Reshaping a nanobody against a HIT family protein

The starting design is a nanobody (VHH) that rests all three CDR loops on its target, a HIT family protein from the Bacteroidota/Chlorobiota group. All structures and outcomes here are computed predictions, so real binding may differ.

Target: MKKEDCIFCNIESGAIILNNEMGFVIKDKYPQSKGHLLIIPNDHYENYFDLPEDIRNSLWDLADKAKLLCDSELSPPGYNININNGRSAGQIVMHAHIHLIPRYAK

Starting design: QLQLVESGGGLVQAGGSMRLSCAASGTSDIFYMGWHRQAPGKQRELVAKIVLGIPIYDDSVKGRFTISRDNTKNTVYLQMNSLKVEDTAVYYCAALDEDTGYGAYWGQGTQVTVSS

Predicted complex (target, then binder):
Amino acid sequence: MKKEDCIFCNIESGAIILNNEMGFVIKDKYPQSKGHLLIIPNDHYENYFDLPEDIRNSLWDLADKAKLLCDSELSPPGYNININNGRSAGQIVMHAHIHLIPRYAK
Amino acid sequence: QLQLVESGGGLVQAGGSMRLSCAASGTSDIFYMGWHRQAPGKQRELVAKIVLGIPIYDDSVKGRFTISRDNTKNTVYLQMNSLKVEDTAVYYCAALDEDTGYGAYWGQGTQVTVSS
Repeated sequence: MKKEDCIFCNIESGAIILNNEMGFVIKDKYPQSKGHLLIIPNDHYENYFDLPEDIRNSLWDLADKAKLLCDSELSPPGYNININNGRSAGQIVMHAHIHLIPRYAK
Repeated sequence: QLQLVESGGGLVQAGGSMRLSCAASGTSDIFYMGWHRQAPGKQRELVAKIVLGIPIYDDSVKGRFTISRDNTKNTVYLQMNSLKVEDTAVYYCAALDEDTGYGAYWGQGTQVTVSS
């Protein structure tokens, strides 16, 4: 289920870093740190809590793979995982997505 | 701005080999480089890419195509062996850097034609 005016529904293939049957990984447009990635379902759901269980599980499998990719190239000592649900929580693109944010020593 | 220049395309007989090159100029922090192709009447599809130094291949080309990158020249290569007629397409270089946003930079494409 795609929405024509949603930027995450219309990501070009060249921007996709990793994918599986139900989701994909891209870099964040406004990264909080080097290697900041977004894990996004193929289908349009506005809120993480609206995701069917199989899609939700598929996204966490992708997040694990994305973390391993960042380990191999960037070796960050830590990560934040963040999900903004709703505009009041800072969600800007109204298509559910998981932030994987590498964090480096101060 | 990142600029991509492809070279190496042309006509080849089935079973033959061809090497494509893509040179990137501009920013030095290239996150991703790869090759996509578009056959007549089809959508552009992934062929091979290097993401954070790790090569990833589409199943249709595994064992026949090899992607490599020369970091000193910011150049990515696609060695295509055992070419088939179905490999006929326009081949596009794609790249991401830290400034790309949610899209990719694309080259202009190079035609590869495999004749029987």

Numbering is sequential along each chain and follows no antibody scheme. In CDR1, F31 lies against target I17, K27 and L37. In CDR2, K49 hydrogen-bonds to the target backbone, while V51, L52 and I54 gather around target L69. In CDR3, L96 meets target A15 and I17, and Y102 sits by target I7, F8 and their neighbours. Binder A104 and framework W106 hydrogen-bond to target E12.

Problem: Binder G103 in CDR3 only grazes target E12 and A15. What does G103F do?

Solution: Predicted binding is unchanged, and the starting design stays. The ring also skims these residues, apparently finding little to grip.

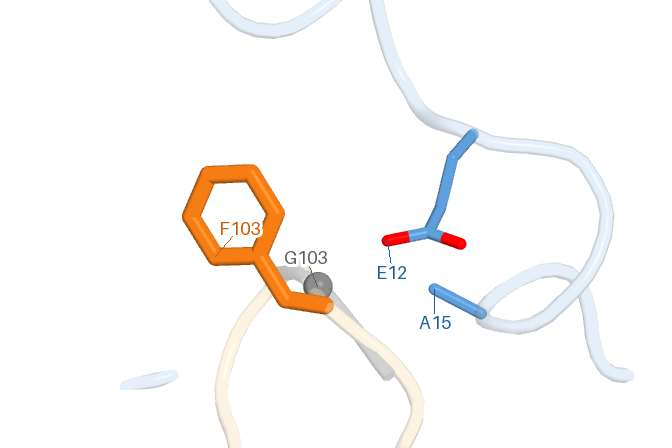
G103F, with the old side chain gray, the new one orange, and target E12 and A15 blue. Dashes in these pictures mark polar contacts in a single prediction; the text follows the consensus of the predictions, so the two can differ.

Problem: Binder T100 in CDR3 brushes target K27. How does T100S fare?

Solution: It ranks better and is carried forward. Serine keeps the hydroxyl and drops a methyl group, but its equally faint contact leaves the gain unexplained.

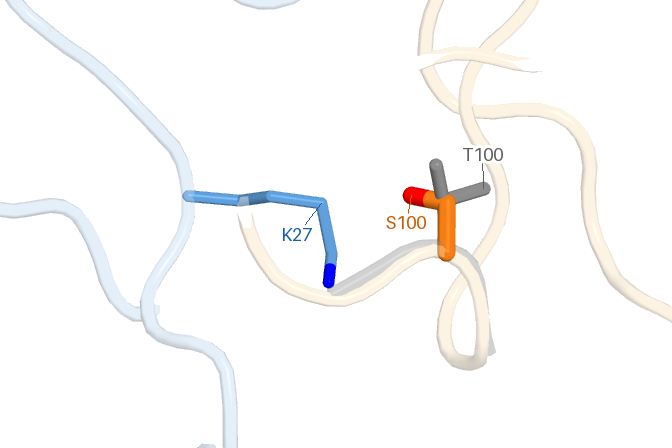
T100S beside target K27.

Problem: The backbone of binder D97 in CDR3 hydrogen-bonds to target K27. What follows from D97W?

Solution: Predicted binding is reduced, although that bond survives. Added bulk or the loss of negative charge near a lysine may be responsible.

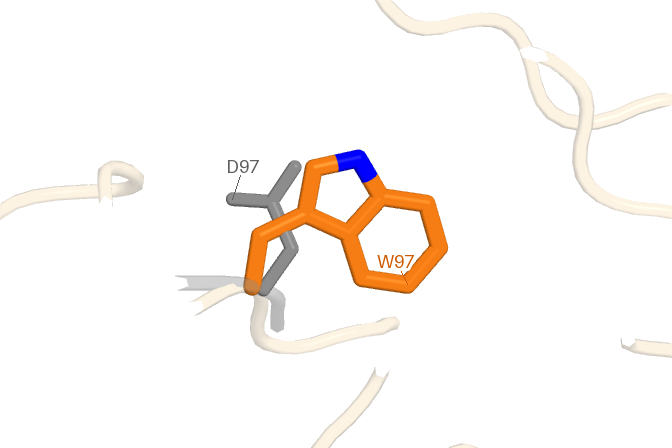
D97W, with no target residue near enough to draw.

Problem: Binder D29 in CDR1 forms a salt bridge with target K34. Does D29Q change the ranking?

Solution: The candidate ranks about level and is set aside. Neutral glutamine hardly reaches the lysine, suggesting that the bridge contributes little.

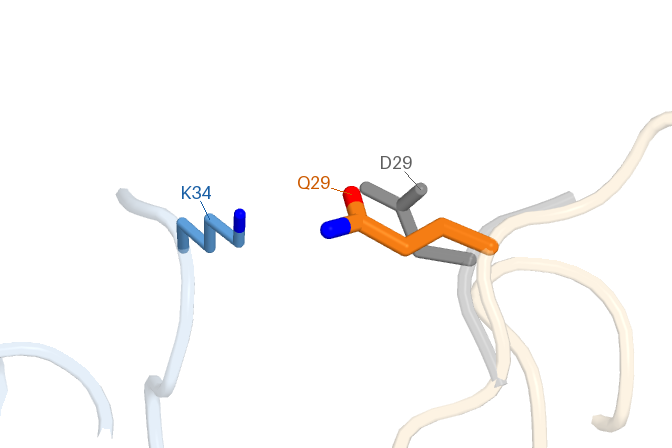
D29Q beside target K34.

Problem: Binder G101 in CDR3 lightly touches target K27 and K29. What happens with G101V?

Solution: It ranks worse. Valine rests against target K29, while binder Y102 loses contact with target D28. The loop may need glycine's small size or flexibility.

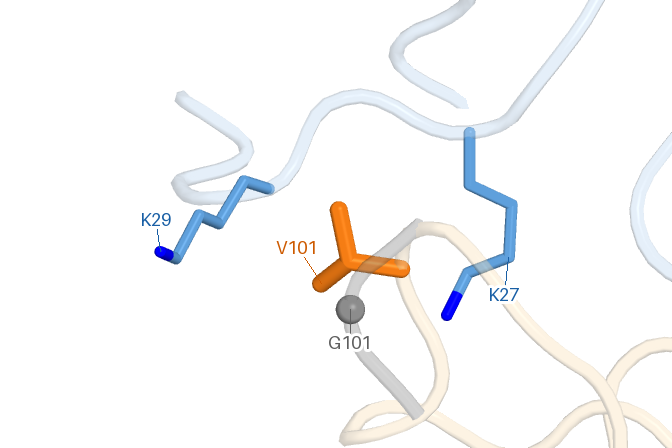
G101V with target K27 and K29.

Problem: Binder Y102 lies against target I7, F8, I11, I26, D28 and K29. How does Y102Q compare?

Solution: Predicted binding is about the same, and tyrosine stays. Glutamine makes no lasting contact, but binder L52 and I54 now reach target S72. Such shifts might offset the missing ring.

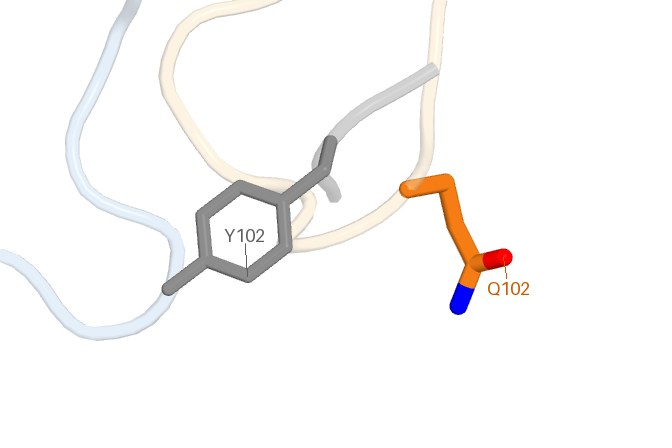
Y102Q, with the old binder overlaid on the new pose and no target residue near enough to draw.

Problem: Binder L96 rests on target A15. What is the effect of L96N?

Solution: This replacement ranks worse. Asparagine meets target K27 instead, and binder Y32 gains contacts with target A15 and I17. A polar amide probably suits this nonpolar spot less well.

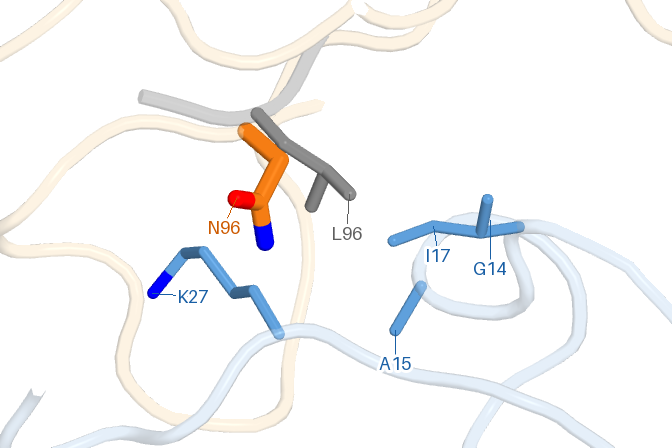
L96N among target G14, A15, I17 and K27.

Problem: Binder G101 sits at the fringe of target K27 and K29. What does G101W bring?

Solution: Predicted binding is sharply reduced, and the binder cannot be placed reliably. As with valine, the turn may lack room for a side chain.

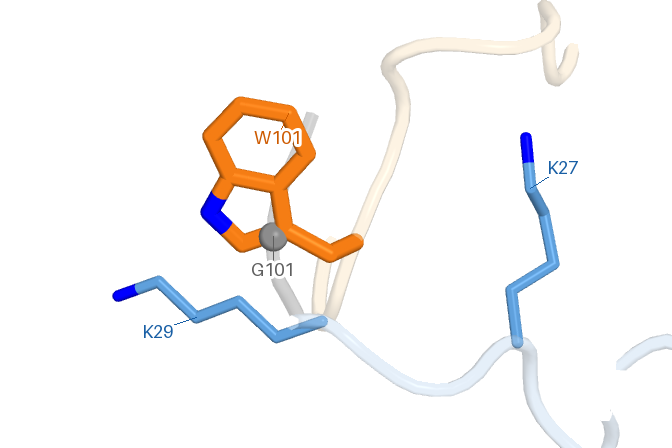
G101W with target K27 and K29.

Problem: Binder F31 leans on target I17. How does F31P rank?

Solution: Far worse, with no dependable model of the complex. Proline removes the aromatic ring and restricts the backbone, and either could unsettle CDR1.

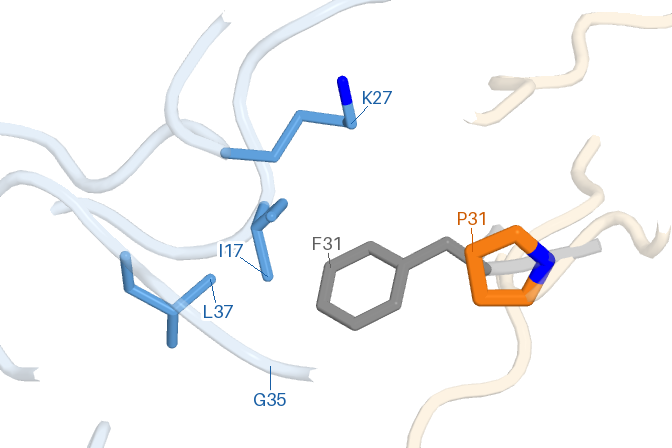
F31P overlaid on the earlier design's pose, with target I17, K27, G35 and L37.

Problem: Binder G101 makes only glancing contact with target K27 and K29. What about G101I?

Solution: The candidate ranks far worse, and its placement is uncertain. Isoleucine branches close to the backbone, as valine does, and probably strains a turn suited to glycine.

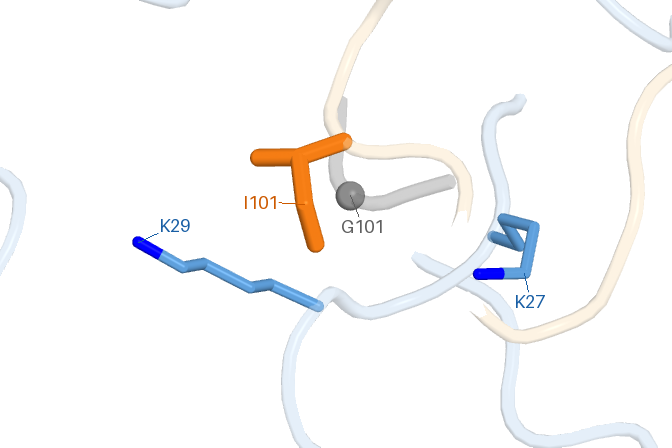
G101I with target K27 and K29.

Problem: Binder I54 in CDR2 sits against target L69. What does I54V do?

Solution: Predicted binding is improved, so the best design so far becomes T100S+I54V. Valine still meets target L69, and binder L52 gains a backbone hydrogen bond with target S72 and contact with target L74. Binder D97 loses its bond to target K27. The shorter side chain may let CDR2 settle more snugly.

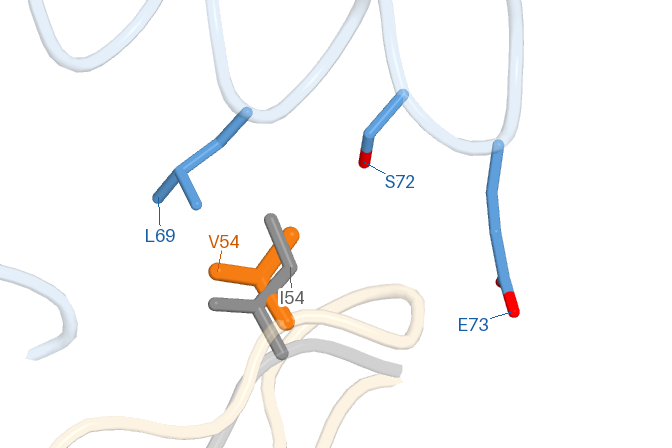
I54V with target L69, S72 and E73.

Problem: Binder E98 in CDR3 scarcely reaches target K27. How does E98W fare?

Solution: It ranks about the same and is not kept. Tryptophan spreads across target K34, G35, L37, E73 and L74, but binder F31 loses target L37 and binder Y32 loses target G14. The gains and losses may cancel.

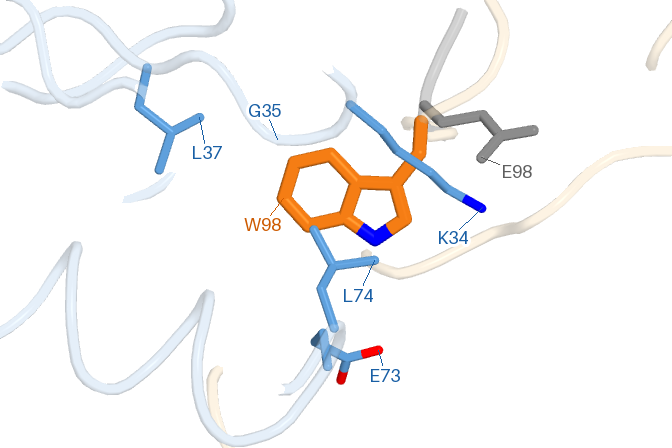
E98W, with the old binder overlaid on the new pose, by target K34, G35, L37, E73 and L74.

Problem: Binder Y32 in CDR1 rests on target G14 and hydrogen-bonds to its backbone. What follows from Y32S?

Solution: The candidate ranks far better, making T100S+I54V+Y32S the best design so far. Serine itself has no persistent target contact. However, binder framework K73 forms a salt bridge with target E73, and binder D97 regains its bond to target K27. Removing the ring may relieve crowding and let the nanobody seat better.

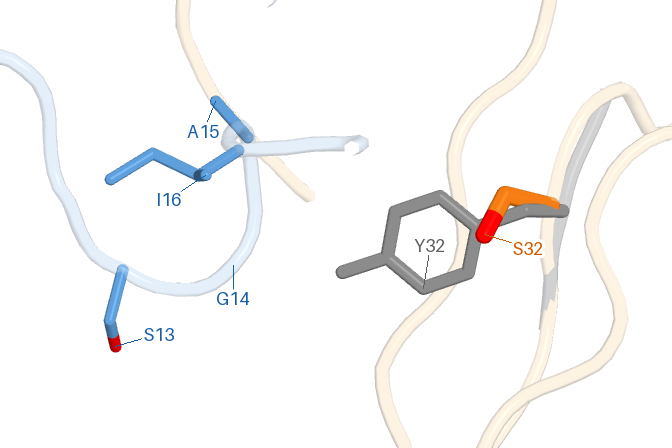
Y32S with target S13, G14, A15 and I16.

Problem: Binder L96 now touches target A15 and K27. Does L96I make a difference?

Solution: Predicted binding is unchanged, so leucine stays. Isoleucine keeps both partners, though binder D97 loses its bond to target K27. Set beside the asparagine result, this suggests that hydrophobicity matters more here than exact shape.

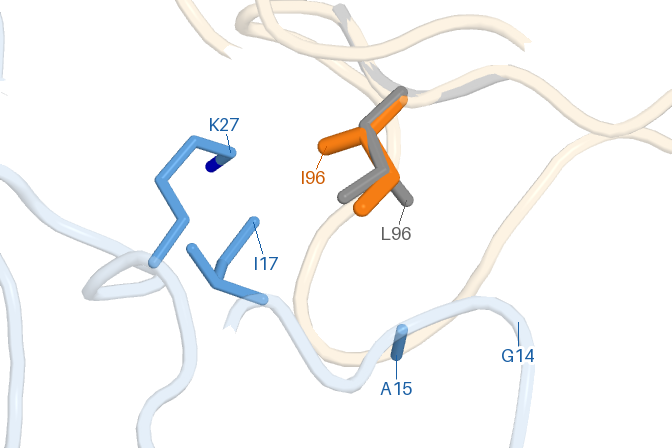
L96I among target G14, A15, I17 and K27.

Problem: Binder K49 hydrogen-bonds to the backbone of target I16 and I17 and lies along I17. What happens with K49L?

Solution: It ranks worse. Leucine still touches target I17 but cannot supply those bonds, which probably explains the decline. New contacts from binder I56 to target L18 and L69 do not appear to compensate.

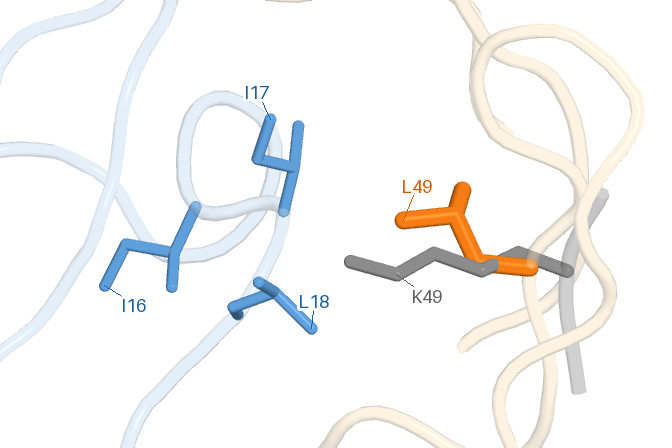
K49L with target I16, I17 and L18.

Problem: Binder A104 in CDR3 touches target G14, and its backbone hydrogen-bonds to target E12. How does A104P compare?

Solution: Predicted binding is reduced. Proline contacts target E12, G14 and A15, but the hydrogen bond disappears. Its lack of a backbone NH is the likely cause.

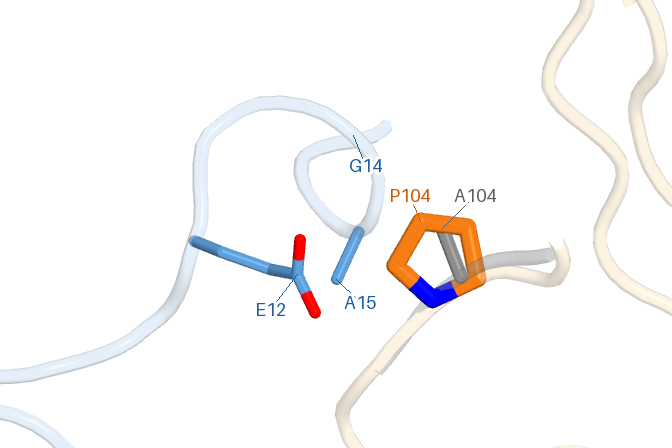
A104P with target E12, G14 and A15.

Problem: Binder G103 still skims target E12 and A15. What does G103S do?

Solution: The ranking holds steady, and glycine is retained. Serine, like phenylalanine earlier, hardly engages either residue, so this position seems tolerant.

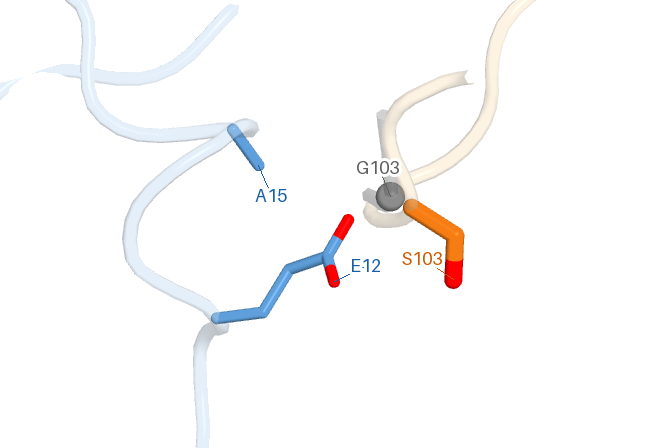
G103S with target E12 and A15.

Problem: Binder L52 nestles against target C70 and L74, with a backbone hydrogen bond to target S72. What is the effect of L52E?

Solution: Predicted binding is greatly reduced. Glutamate gives up those contacts and lies against the similarly charged target E73. The salt bridges from binder D29 to target K34 and from binder R69 to target E73 also vanish. Charge repulsion and lost hydrophobic contact probably both contribute.

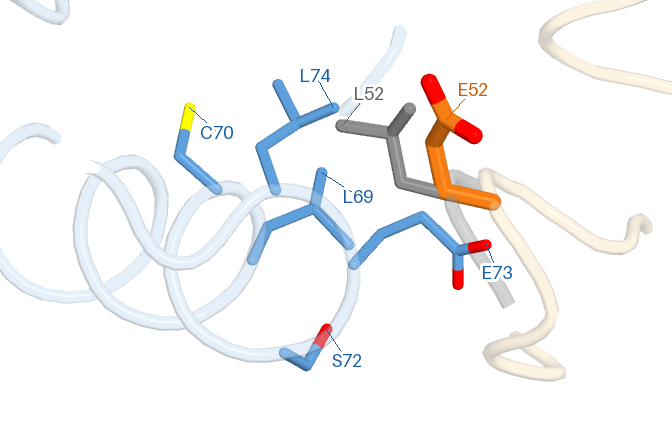
L52E with target L69, C70, S72, E73 and L74.

The best design overall is Y32S+I54V+T100S, which ranks far better than the start and has a confidently predicted interface.

Final design: QLQLVESGGGLVQAGGSMRLSCAASGTSDIFSMGWHRQAPGKQRELVAKIVLGVPIYDDSVKGRFTISRDNTKNTVYLQMNSLKVEDTAVYYCAALDEDSGYGAYWGQGTQVTVSS

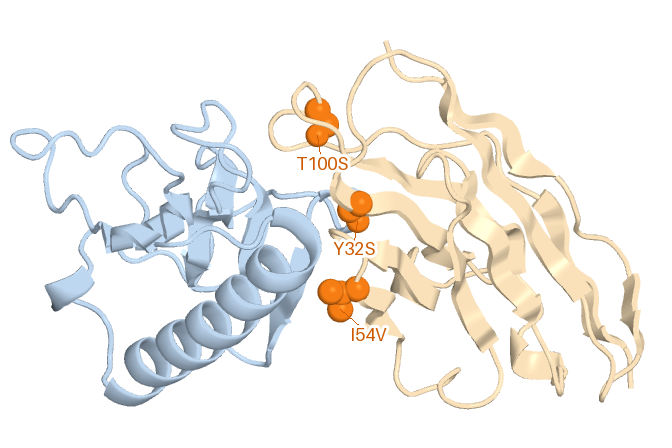
The whole final complex, with the target pale blue, the binder pale orange and the side chains of Y32S+I54V+T100S as orange spheres.

Against this target, the predictions favor nonpolar side chains over the hydrophobic surface: binder F31 on target I17 and L37, binder V51 and V54 on target L69, binder L52 on target C70 and L74, and leucine or isoleucine at binder position 96 on target A15. They also favor keeping the hydrogen bonds from binder K49 to the target backbone and from binder A104 to target E12. Binder W106 bonds to target E12 too, and binder R69 and K73 pair with target E73, though these framework positions are untested, as is V51.

Smaller side chains are preferred at several binder positions: serine at 32 and 100, valine at 54 and glycine at 101. Broad contact alone is a weak guide, since neither adding binder W98 nor removing the Y102 ring appreciably changes predicted binding. In the binder, the predictions argue against negative charge at 52, proline at 31 or 104, leucine at 49, asparagine at 96, tryptophan at 97, and branched or bulky side chains at 101.